# Mutating a minibinder against a DUF4258 protein

The target is a DUF4258 domain-containing protein from Thermodesulfobacteriota.

Target sequence: MIEEIRKKVKTGDYRLTLHAFERCVERDISPDELKEVIISGEIIESYPEDKYGPSCLIWGMTERGRILHVQCSLNPIWIITAYDPTLNPEEWDADFKRRQ

Starting binder: QKFKRLSPEEFIERILKAQEKFKKKAEENGGSSSFSKKRYFRRAKILLKSWLEFYLNKAYFLNER

The two are predicted to dock like this:
């Protein structure tokens, strides 16, 4: 599952929702950071009956060590949202992989 | 779900609006500490360039929701 997402992201076969794009800009997240997280990260939650079809939440670190969460759908690949979970540390465990 | 294609002008406008929102929030949070306008503008330019290159280098469709 994650391997198919990585393949499509590497070839540019994905899109962003308008809200995901705007939140990335608001939170100083670049397109390269999104790719770094998807390529090197791991799925920490799955949403098989999401509104946009099946989607998942990917945890990862950018090359500079920034932790991001990226939610994307699975066919076609849409980046639905992205954010830095360390800005809300009380909502996440110490690794920022599990909700509290 | 509707696909919406942004013109180059709309794309840039949304980046600038989002960066202005980020700047305002950063000024409020850094009001009692040193906020560097020079570092902010350097970061803002880098981010704008990155998203513009993304826009120019691939076909894309932005969904309204």

All structures and effects on binding here are computed rather than measured, with each verdict reflecting a prediction model's judgment of the interface.

## 1. Phe3→Tyr, Phe22→Tyr, Ala59→Ile

Problem: What happens when two binder rings gain hydroxyls and a loop alanine grows?

Solution: The mutations are predicted to be tolerated, without gain, so the start remains the running best. On the binder's first strand, Tyr3 keeps target Trp78 but loses Arg15. On its first helix, Tyr22 adds target Asp28 to its Glu26 contact. Ile59 finds no steady partner.

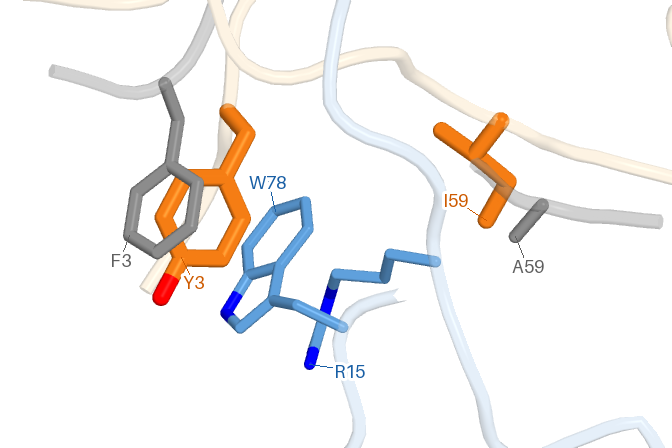
Phe3→Tyr and Ala59→Ile with target Arg15 and Trp78; old side chains are gray, new ones orange and target residues blue. In every panel, a dashed line is a polar contact in that particular model; the description keeps to bonds found in a majority of the models.

## 2. Ser50→Met, Ala59→Ile, Tyr60→Lys

Problem: How does the binder fare with methionine in its second helix and two loop mutations?

Solution: This variant is expected to hurt, and cannot be placed reliably on the target. Ser50 originally grazes target Ser30 and Pro31, while neither loop residue has a steady contact. Methionine may crowd that spot, but its effect is not isolated.

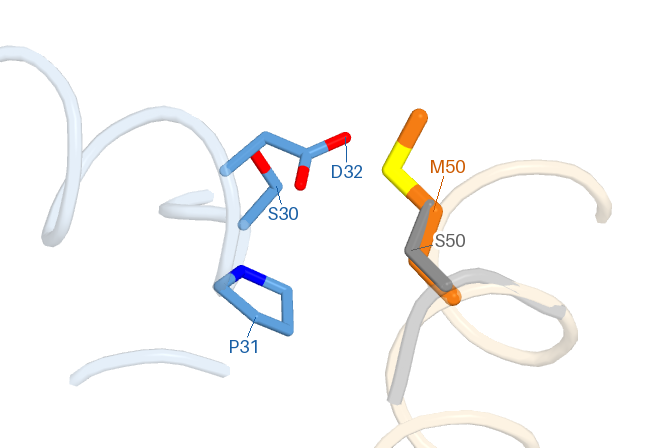
Ser50→Met beside target Ser30, Pro31 and Asp32.

## 3. Gln1→Lys, Leu47→Val, Lys58→Leu

Problem: What follows from an N-terminal lysine, a shorter second-helix side chain and a leucine in the loop?

Solution: The variant is predicted to bind more weakly. Leu47 rests against target Val25, Asp28 and Ser30, whereas valine reaches only Asp28. Leu58 lacks the amine that hydrogen-bonds to the backbone of target Gly12, and Lys1 has no lasting contact. New polar bonds from binder Arg43 apparently fail to compensate.

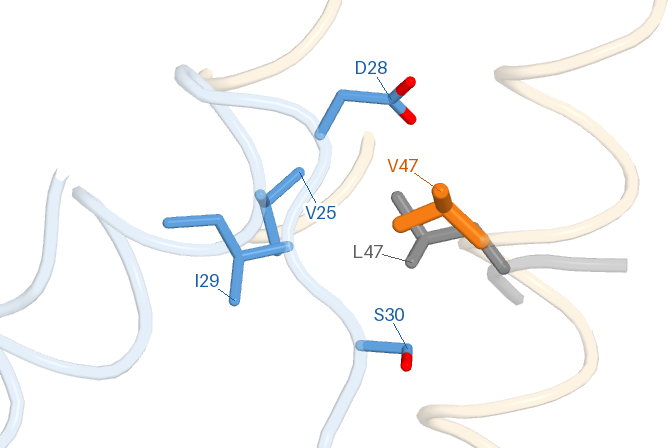
Leu47→Val with target Val25, Asp28, Ile29 and Ser30.

## 4. Ser50→Phe, Lys58→Tyr, Leu62→Tyr

Problem: What do aromatic rings do in the binder's second helix, loop and second strand?

Solution: The predicted effect is negative, with no dependable binding arrangement. The original residues meet target Ser30 and Pro31 (lightly), Gly12 and Tyr14, and Leu16 and Leu18, respectively. Rings may be too bulky at one or more of these sites.

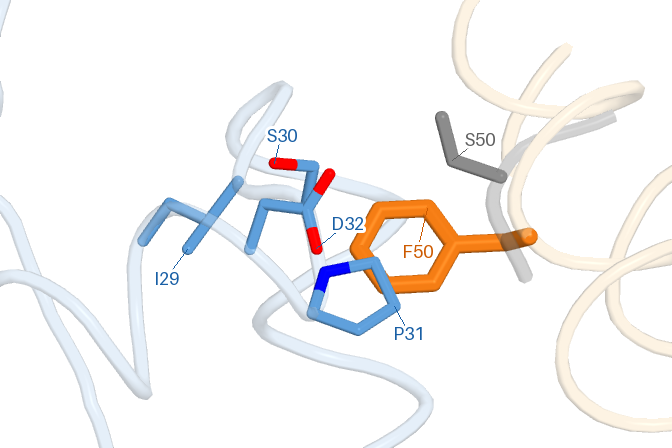
Ser50→Phe, overlaid on the earlier pose, near target Ser30, Pro31 and Asp32.

## 5. Phe22→Tyr

Problem: Does a hydroxyl on this first-helix ring matter by itself?

Solution: Predicted binding is about unchanged. Either ring lies against target Glu26, suggesting that the shared aromatic surface makes the contact and the hydroxyl adds little.

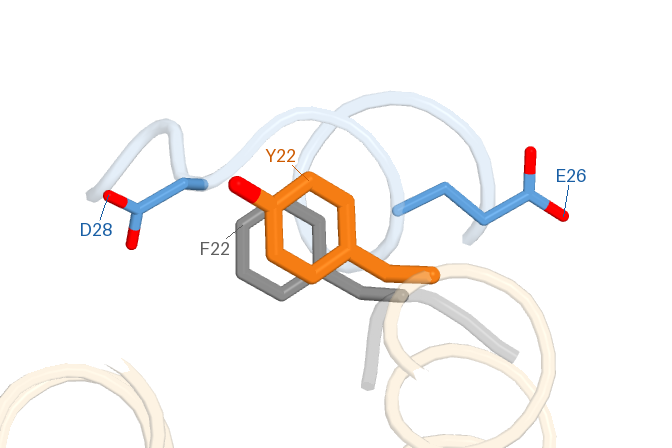
Phe22→Tyr beside target Glu26 and Asp28.

## 6. Ala59→Ile

Problem: What does a larger hydrophobic loop residue do alone?

Solution: It is predicted to be neutral. Neither alanine nor isoleucine holds a steady target contact here, so the added surface presumably goes unused.

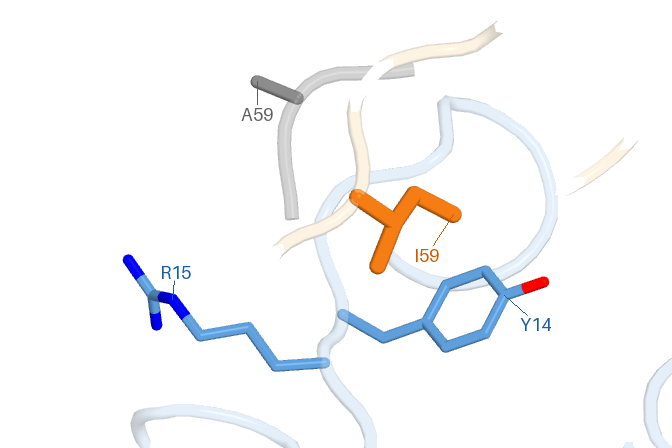
Ala59→Ile with target Tyr14 and Arg15.

## 7. Phe3→Ala, Phe61→Glu, Leu62→Phe

Problem: What if one binder strand loses a ring, the other gains one, and the loop acquires an acid?

Solution: The set is predicted to be tolerated, and the start stays the running best. Ala3 gives up target Trp78, but Glu61 forms a salt bridge with target Arg15, and Phe62 adds target Phe21 to Leu16 and Leu18. Gains and losses may cancel.

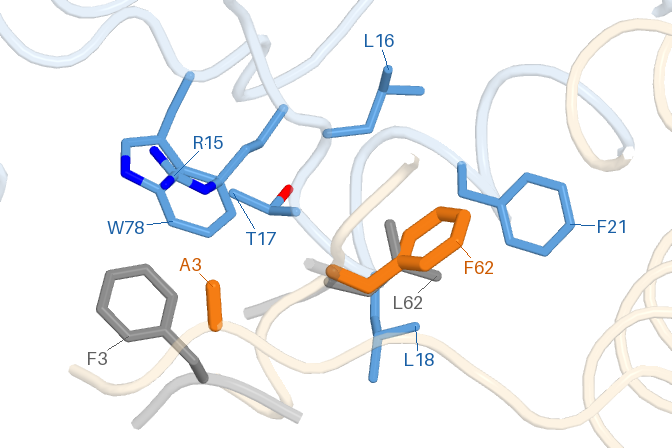
Leu62→Phe and Phe3→Ala among target Arg15, Leu16, Leu18, Phe21 and Trp78.

## 8. Gln19→Ile

Problem: How does trading an amide for a branched hydrocarbon affect the first helix?

Solution: The mutation is expected to help, and it joins the running best. Both side chains only brush target Val25, so direct contact explains little. Binder Phe22 gains target Asp28, while Leu47 loses target Ser30. Isoleucine may suit the nonpolar valine better or subtly reseat the helix.

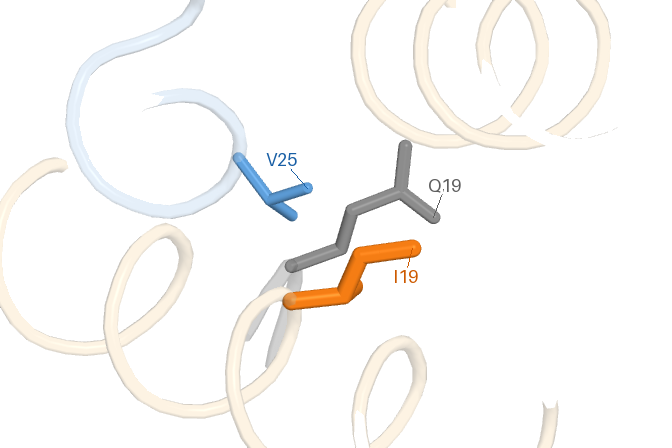
Gln19→Ile near target Val25.

## 9. Glu13→Phe, Arg14→His, Leu62→Tyr

Problem: With Ile19 carried forward, what comes of replacing two first-helix charges and a strand leucine with rings?

Solution: The variant is inferior by the score. His14 keeps target Leu18 but loses arginine's salt bridge to Glu22, and Phe13 contacts nothing steadily. Tyr62 retains its backbone hydrogen bonds while its side chain trades target Leu16 for Arg15. Binder Ile15 and Ala18 also leave target Val25, so several losses may contribute.

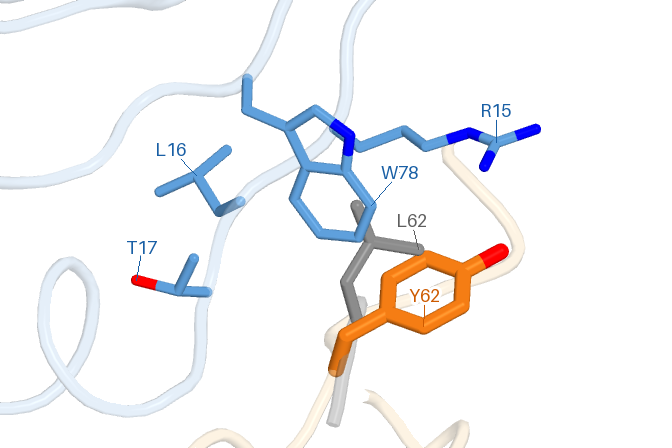
Leu62→Tyr with target Arg15, Leu16, Thr17 and Trp78.

## 10. Lys25→Gln, Trp51→Glu, Leu62→Lys

Problem: What results from removing a binder charge near target Arg27 and giving two hydrophobic positions charges?

Solution: These mutations are predicted to be severely damaging, leaving no convincing complex. From the second helix, Trp51 nestles among target Leu16, Phe21, Cys24, Val25, Ser30, Pro31 and Leu34, and hydrogen-bonds to the Ile29 backbone. Glutamate probably suits this largely nonpolar pocket poorly, although Lys62 could also disturb packing on target Leu16 and Trp78.

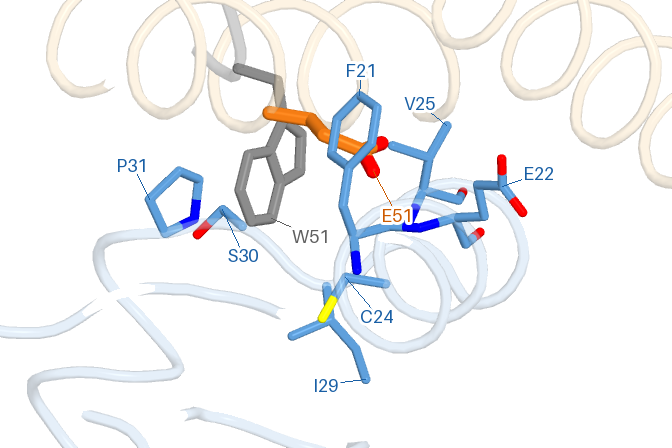
Trp51→Glu, overlaid on the earlier pose, amid target Phe21, Cys24, Val25, Ile29 and Pro31.

## 11. Phe3→Leu, Ala18→Gly, Phe54→Val

Problem: How does the interface respond when three binder side chains shrink?

Solution: Weaker binding is predicted. On the second helix, Val54 keeps target Pro31 but loses Tyr14 and Leu16. Gly18 lacks the methyl that meets target Val25 and may loosen the first helix. Leu3 still touches target Trp78, but binder Trp51 loses its hydrogen bond.

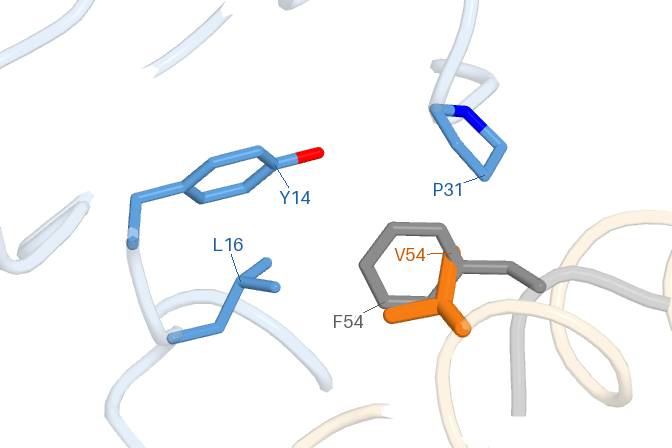
Phe54→Val with target Tyr14, Leu16 and Pro31.

## 12. Phe11→Met, Ala18→Asn, Lys58→Phe

Problem: What do methionine and asparagine in the first helix do alongside an aromatic loop residue?

Solution: The predicted effect is strongly negative. Met11 keeps target Phe21, while Asn18 brings a larger, polar group against target Val25 and Glu22. Phe58 cannot hydrogen-bond to target Gly12 as lysine does, and binder Lys21 loses its salt bridge to target Glu26. Since packing largely survives, the polar changes are plausible causes.

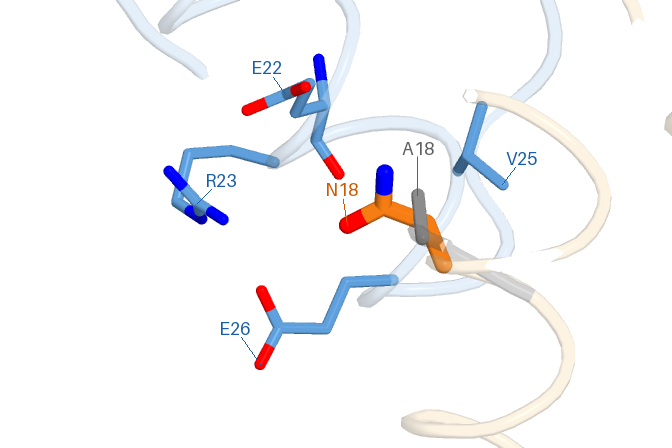
Ala18→Asn beside target Glu22, Arg23, Val25 and Glu26.

## 13. Ala18→Ser, Arg43→Val, Leu47→Arg

Problem: What if the binder's arginine moves one turn along the second helix while position 18 gains a hydroxyl?

Solution: This is expected to hurt greatly. Arg47 makes a salt bridge with target Asp28, which Val43 no longer reaches, and Ser18 still meets target Val25. However, binder Ile15 and Lys21 lose their packing on target Val25 and Glu26, respectively. The new charge pair seemingly cannot offset a less snug first helix.

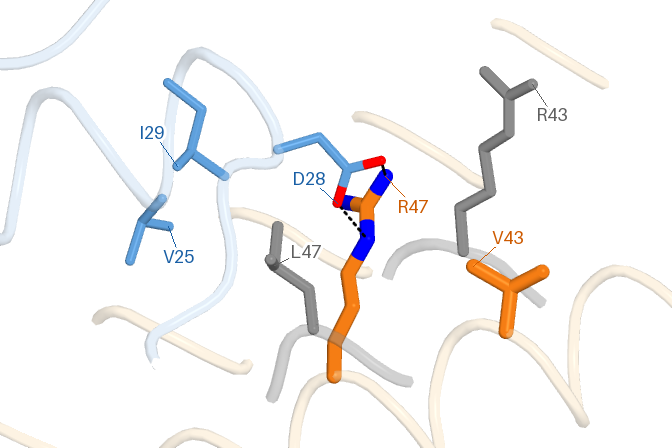
Leu47→Arg and Arg43→Val near target Val25, Asp28 and Ile29.

## 14. Phe22→Leu, Arg43→Tyr, Phe61→Leu

Problem: How does the binder fare when two rings become leucines and an arginine becomes aromatic?

Solution: It is far inferior by the score, and its placement becomes uncertain. In the running best, Phe22 covers target Glu26 and Asp28, Arg43 skims that same aspartate, and Phe61 meets target Leu16 and Phe21. Losing broad rings, or a positive charge near those acids, could be responsible.

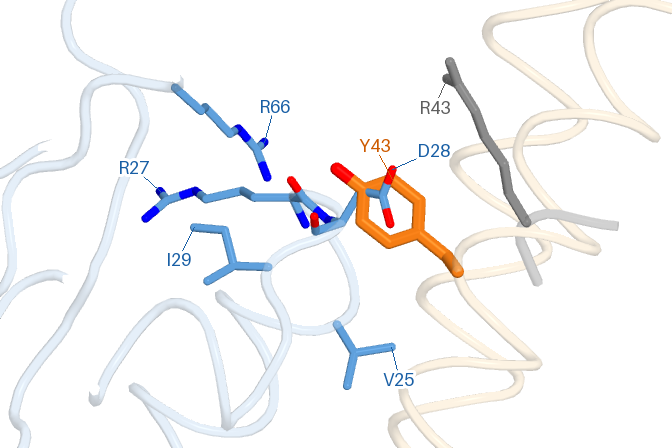
Arg43→Tyr, overlaid on the earlier pose, with target Val25, Arg27, Asp28 and Arg66.

## 15. Ile15→Phe, Phe22→Arg, Trp51→Val

Problem: What follows from adding bulk and charge to the first helix while putting valine in the tryptophan's pocket?

Solution: Much weaker binding is predicted, and no trustworthy pose emerges. Valine can neither fill tryptophan's space nor supply its hydrogen bond. That is a likely cause, but Ile15, against target Phe21 and Val25, and Phe22, against target Glu26 and Asp28, change too.

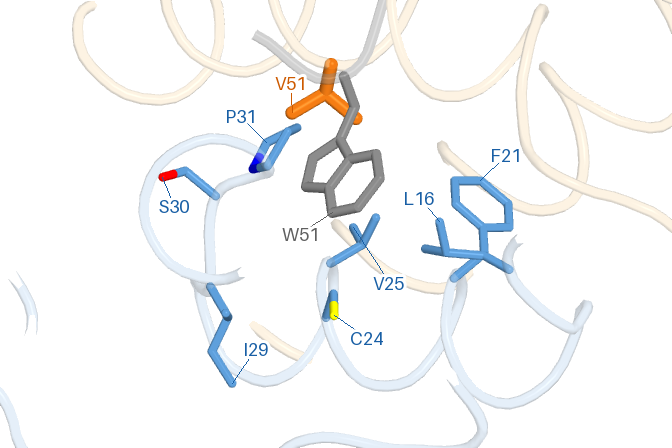
Trp51→Val among target Leu16, Phe21, Cys24, Val25, Ile29 and Pro31.

## 16. Ile15→Leu, Phe54→Leu, Ala59→Ile

Problem: What does a leucine in each helix do together with isoleucine in the loop?

Solution: The combination is predicted to be advantageous and becomes the running best. Leu15 preserves contact with target Phe21 and Val25. Leu54 keeps only target Pro31, releasing Tyr14 and Leu16, but Ile59 now lies against target Gly12 and Tyr14. Binder Tyr60 also gains a backbone hydrogen bond with target Leu16. Because Ala59→Ile alone is neutral in variant 6, the smaller residue at 54 may let the loop settle closer.

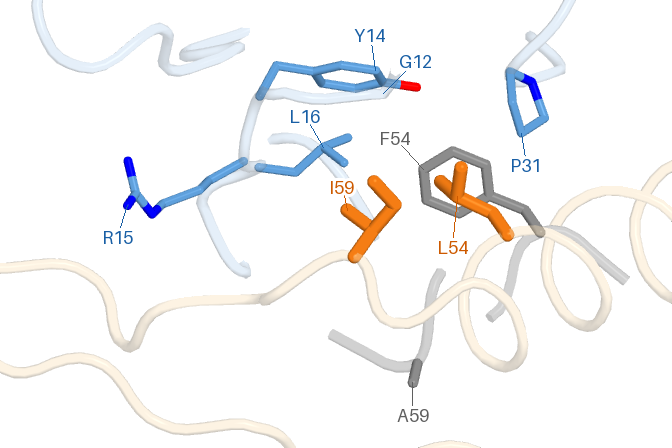
Phe54→Leu and Ala59→Ile with target Gly12, Tyr14, Leu16 and Pro31.

## 17. Arg14→His, Phe35→Lys, Tyr60→Lys

Problem: How does this running best respond to a first-helix histidine and two lysines in place of rings?

Solution: The variant is predicted to bind more tightly, and all three mutations are carried forward. His14 keeps target Leu18 and replaces the Glu22 salt bridge with a hydrogen bond, which it lacks in variant 9. Lys60 retains the backbone bond to target Leu16 despite the like charge of Arg15 nearby. Lys35, on the second helix, has no steady partner. These contacts do not clearly explain the gain.

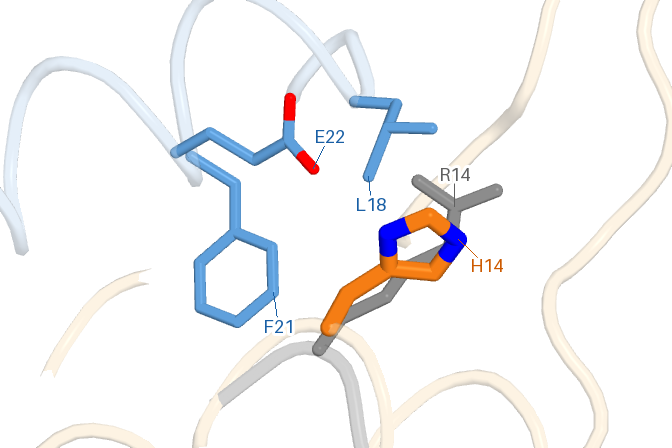
Arg14→His beside target Leu18, Phe21 and Glu22.

## 18. Arg43→Leu

Problem: What happens when this second-helix charge alone turns hydrophobic?

Solution: The mutation is predicted to be highly damaging. Arg43 forms a salt bridge with target Asp28, whereas Leu43 meets target Phe21, Cys24 and Pro31 in a different binding pose. This suggests that the charge pair helps orient the binder.

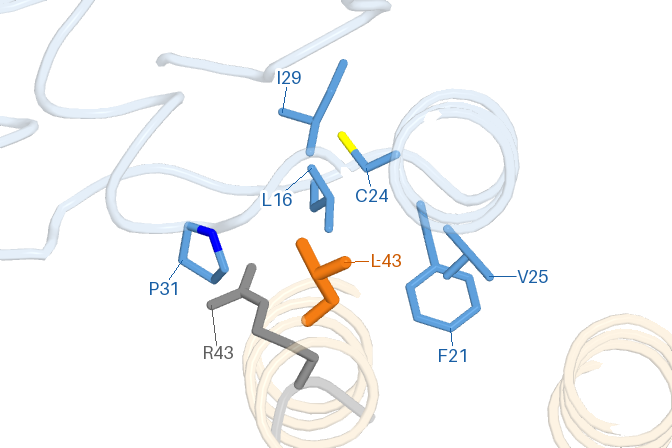
Arg43→Leu, with the old binder overlaid on the new pose, near target Phe21, Cys24 and Pro31.

## 19. Phe22→Tyr, Ser50→Met, Leu62→Tyr

Problem: What comes of enlarging a side chain on each helix and on the second strand?

Solution: The set is expected to hurt badly. The binder shifts: Met50 reaches target Phe21 as well as Pro31, and Tyr22 exchanges target Asp28 for Val25. His14 loses its hydrogen bond, and Leu15 leaves target Phe21 and Val25. Tyr62 keeps leucine's contacts and Tyr22 is tolerated in variant 5, so crowding by methionine is plausible but unproven.

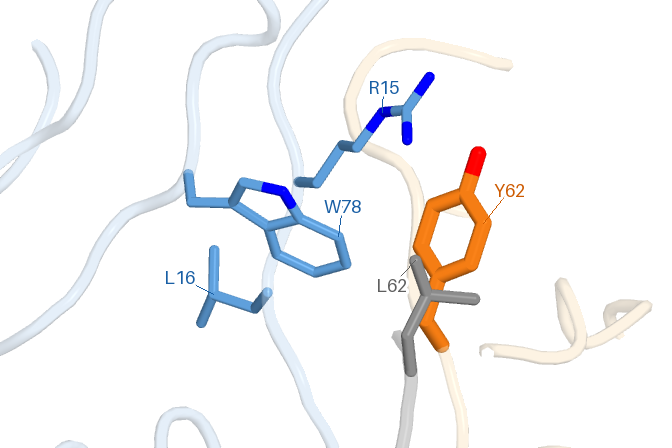
Leu62→Tyr beside target Arg15, Leu16 and Trp78.

## What this target wants from a binder

Variant 17 is the overall best, far superior to the start by the score. It carries Arg14→His, Ile15→Leu, Gln19→Ile, Phe35→Lys, Phe54→Leu, Ala59→Ile and Tyr60→Lys.

Final binder: QKFKRLSPEEFIEHLLKAIEKFKKKAEENGGSSSKSKKRYFRRAKILLKSWLELYLNKIKFLNER

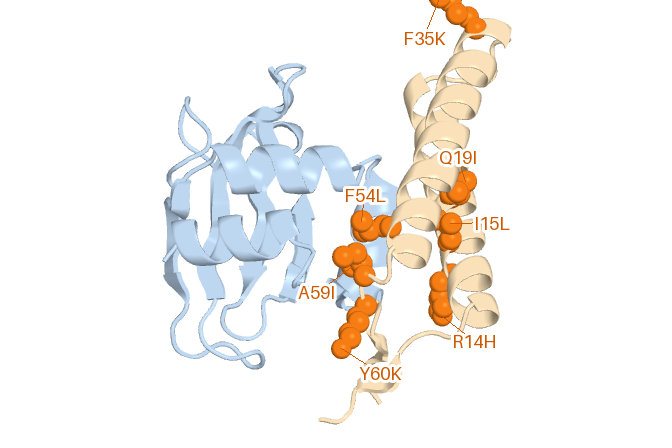
The final complex, with the target pale blue, the binder pale orange and side chains that differ from the start as orange spheres.

The predictions favor a hydrophobic center, with binder Trp51 filling the pocket around target Phe21, Val25 and Pro31. Nonpolar binder residues Phe11, Leu15, Ala18 and Ile19 cover the target helix, while Leu54 and Ile59 meet target Pro31 and Tyr14, respectively.

Around that center, they favor binder Arg43 and Lys21 opposite target Asp28 and Glu26, an aromatic ring at binder position 22, and a polar partner at 14 for target Glu22. Binder residues 60 and 62 add backbone hydrogen bonds along target Leu16 to Leu18.

They disfavor replacing binder Arg43 with a hydrophobic residue. Variants that replace Trp51, Ala18, Leu47 or Lys58, enlarge Ser50, or put tyrosine or lysine at 62 also fare poorly, although those mutations always come with others and their individual costs remain uncertain.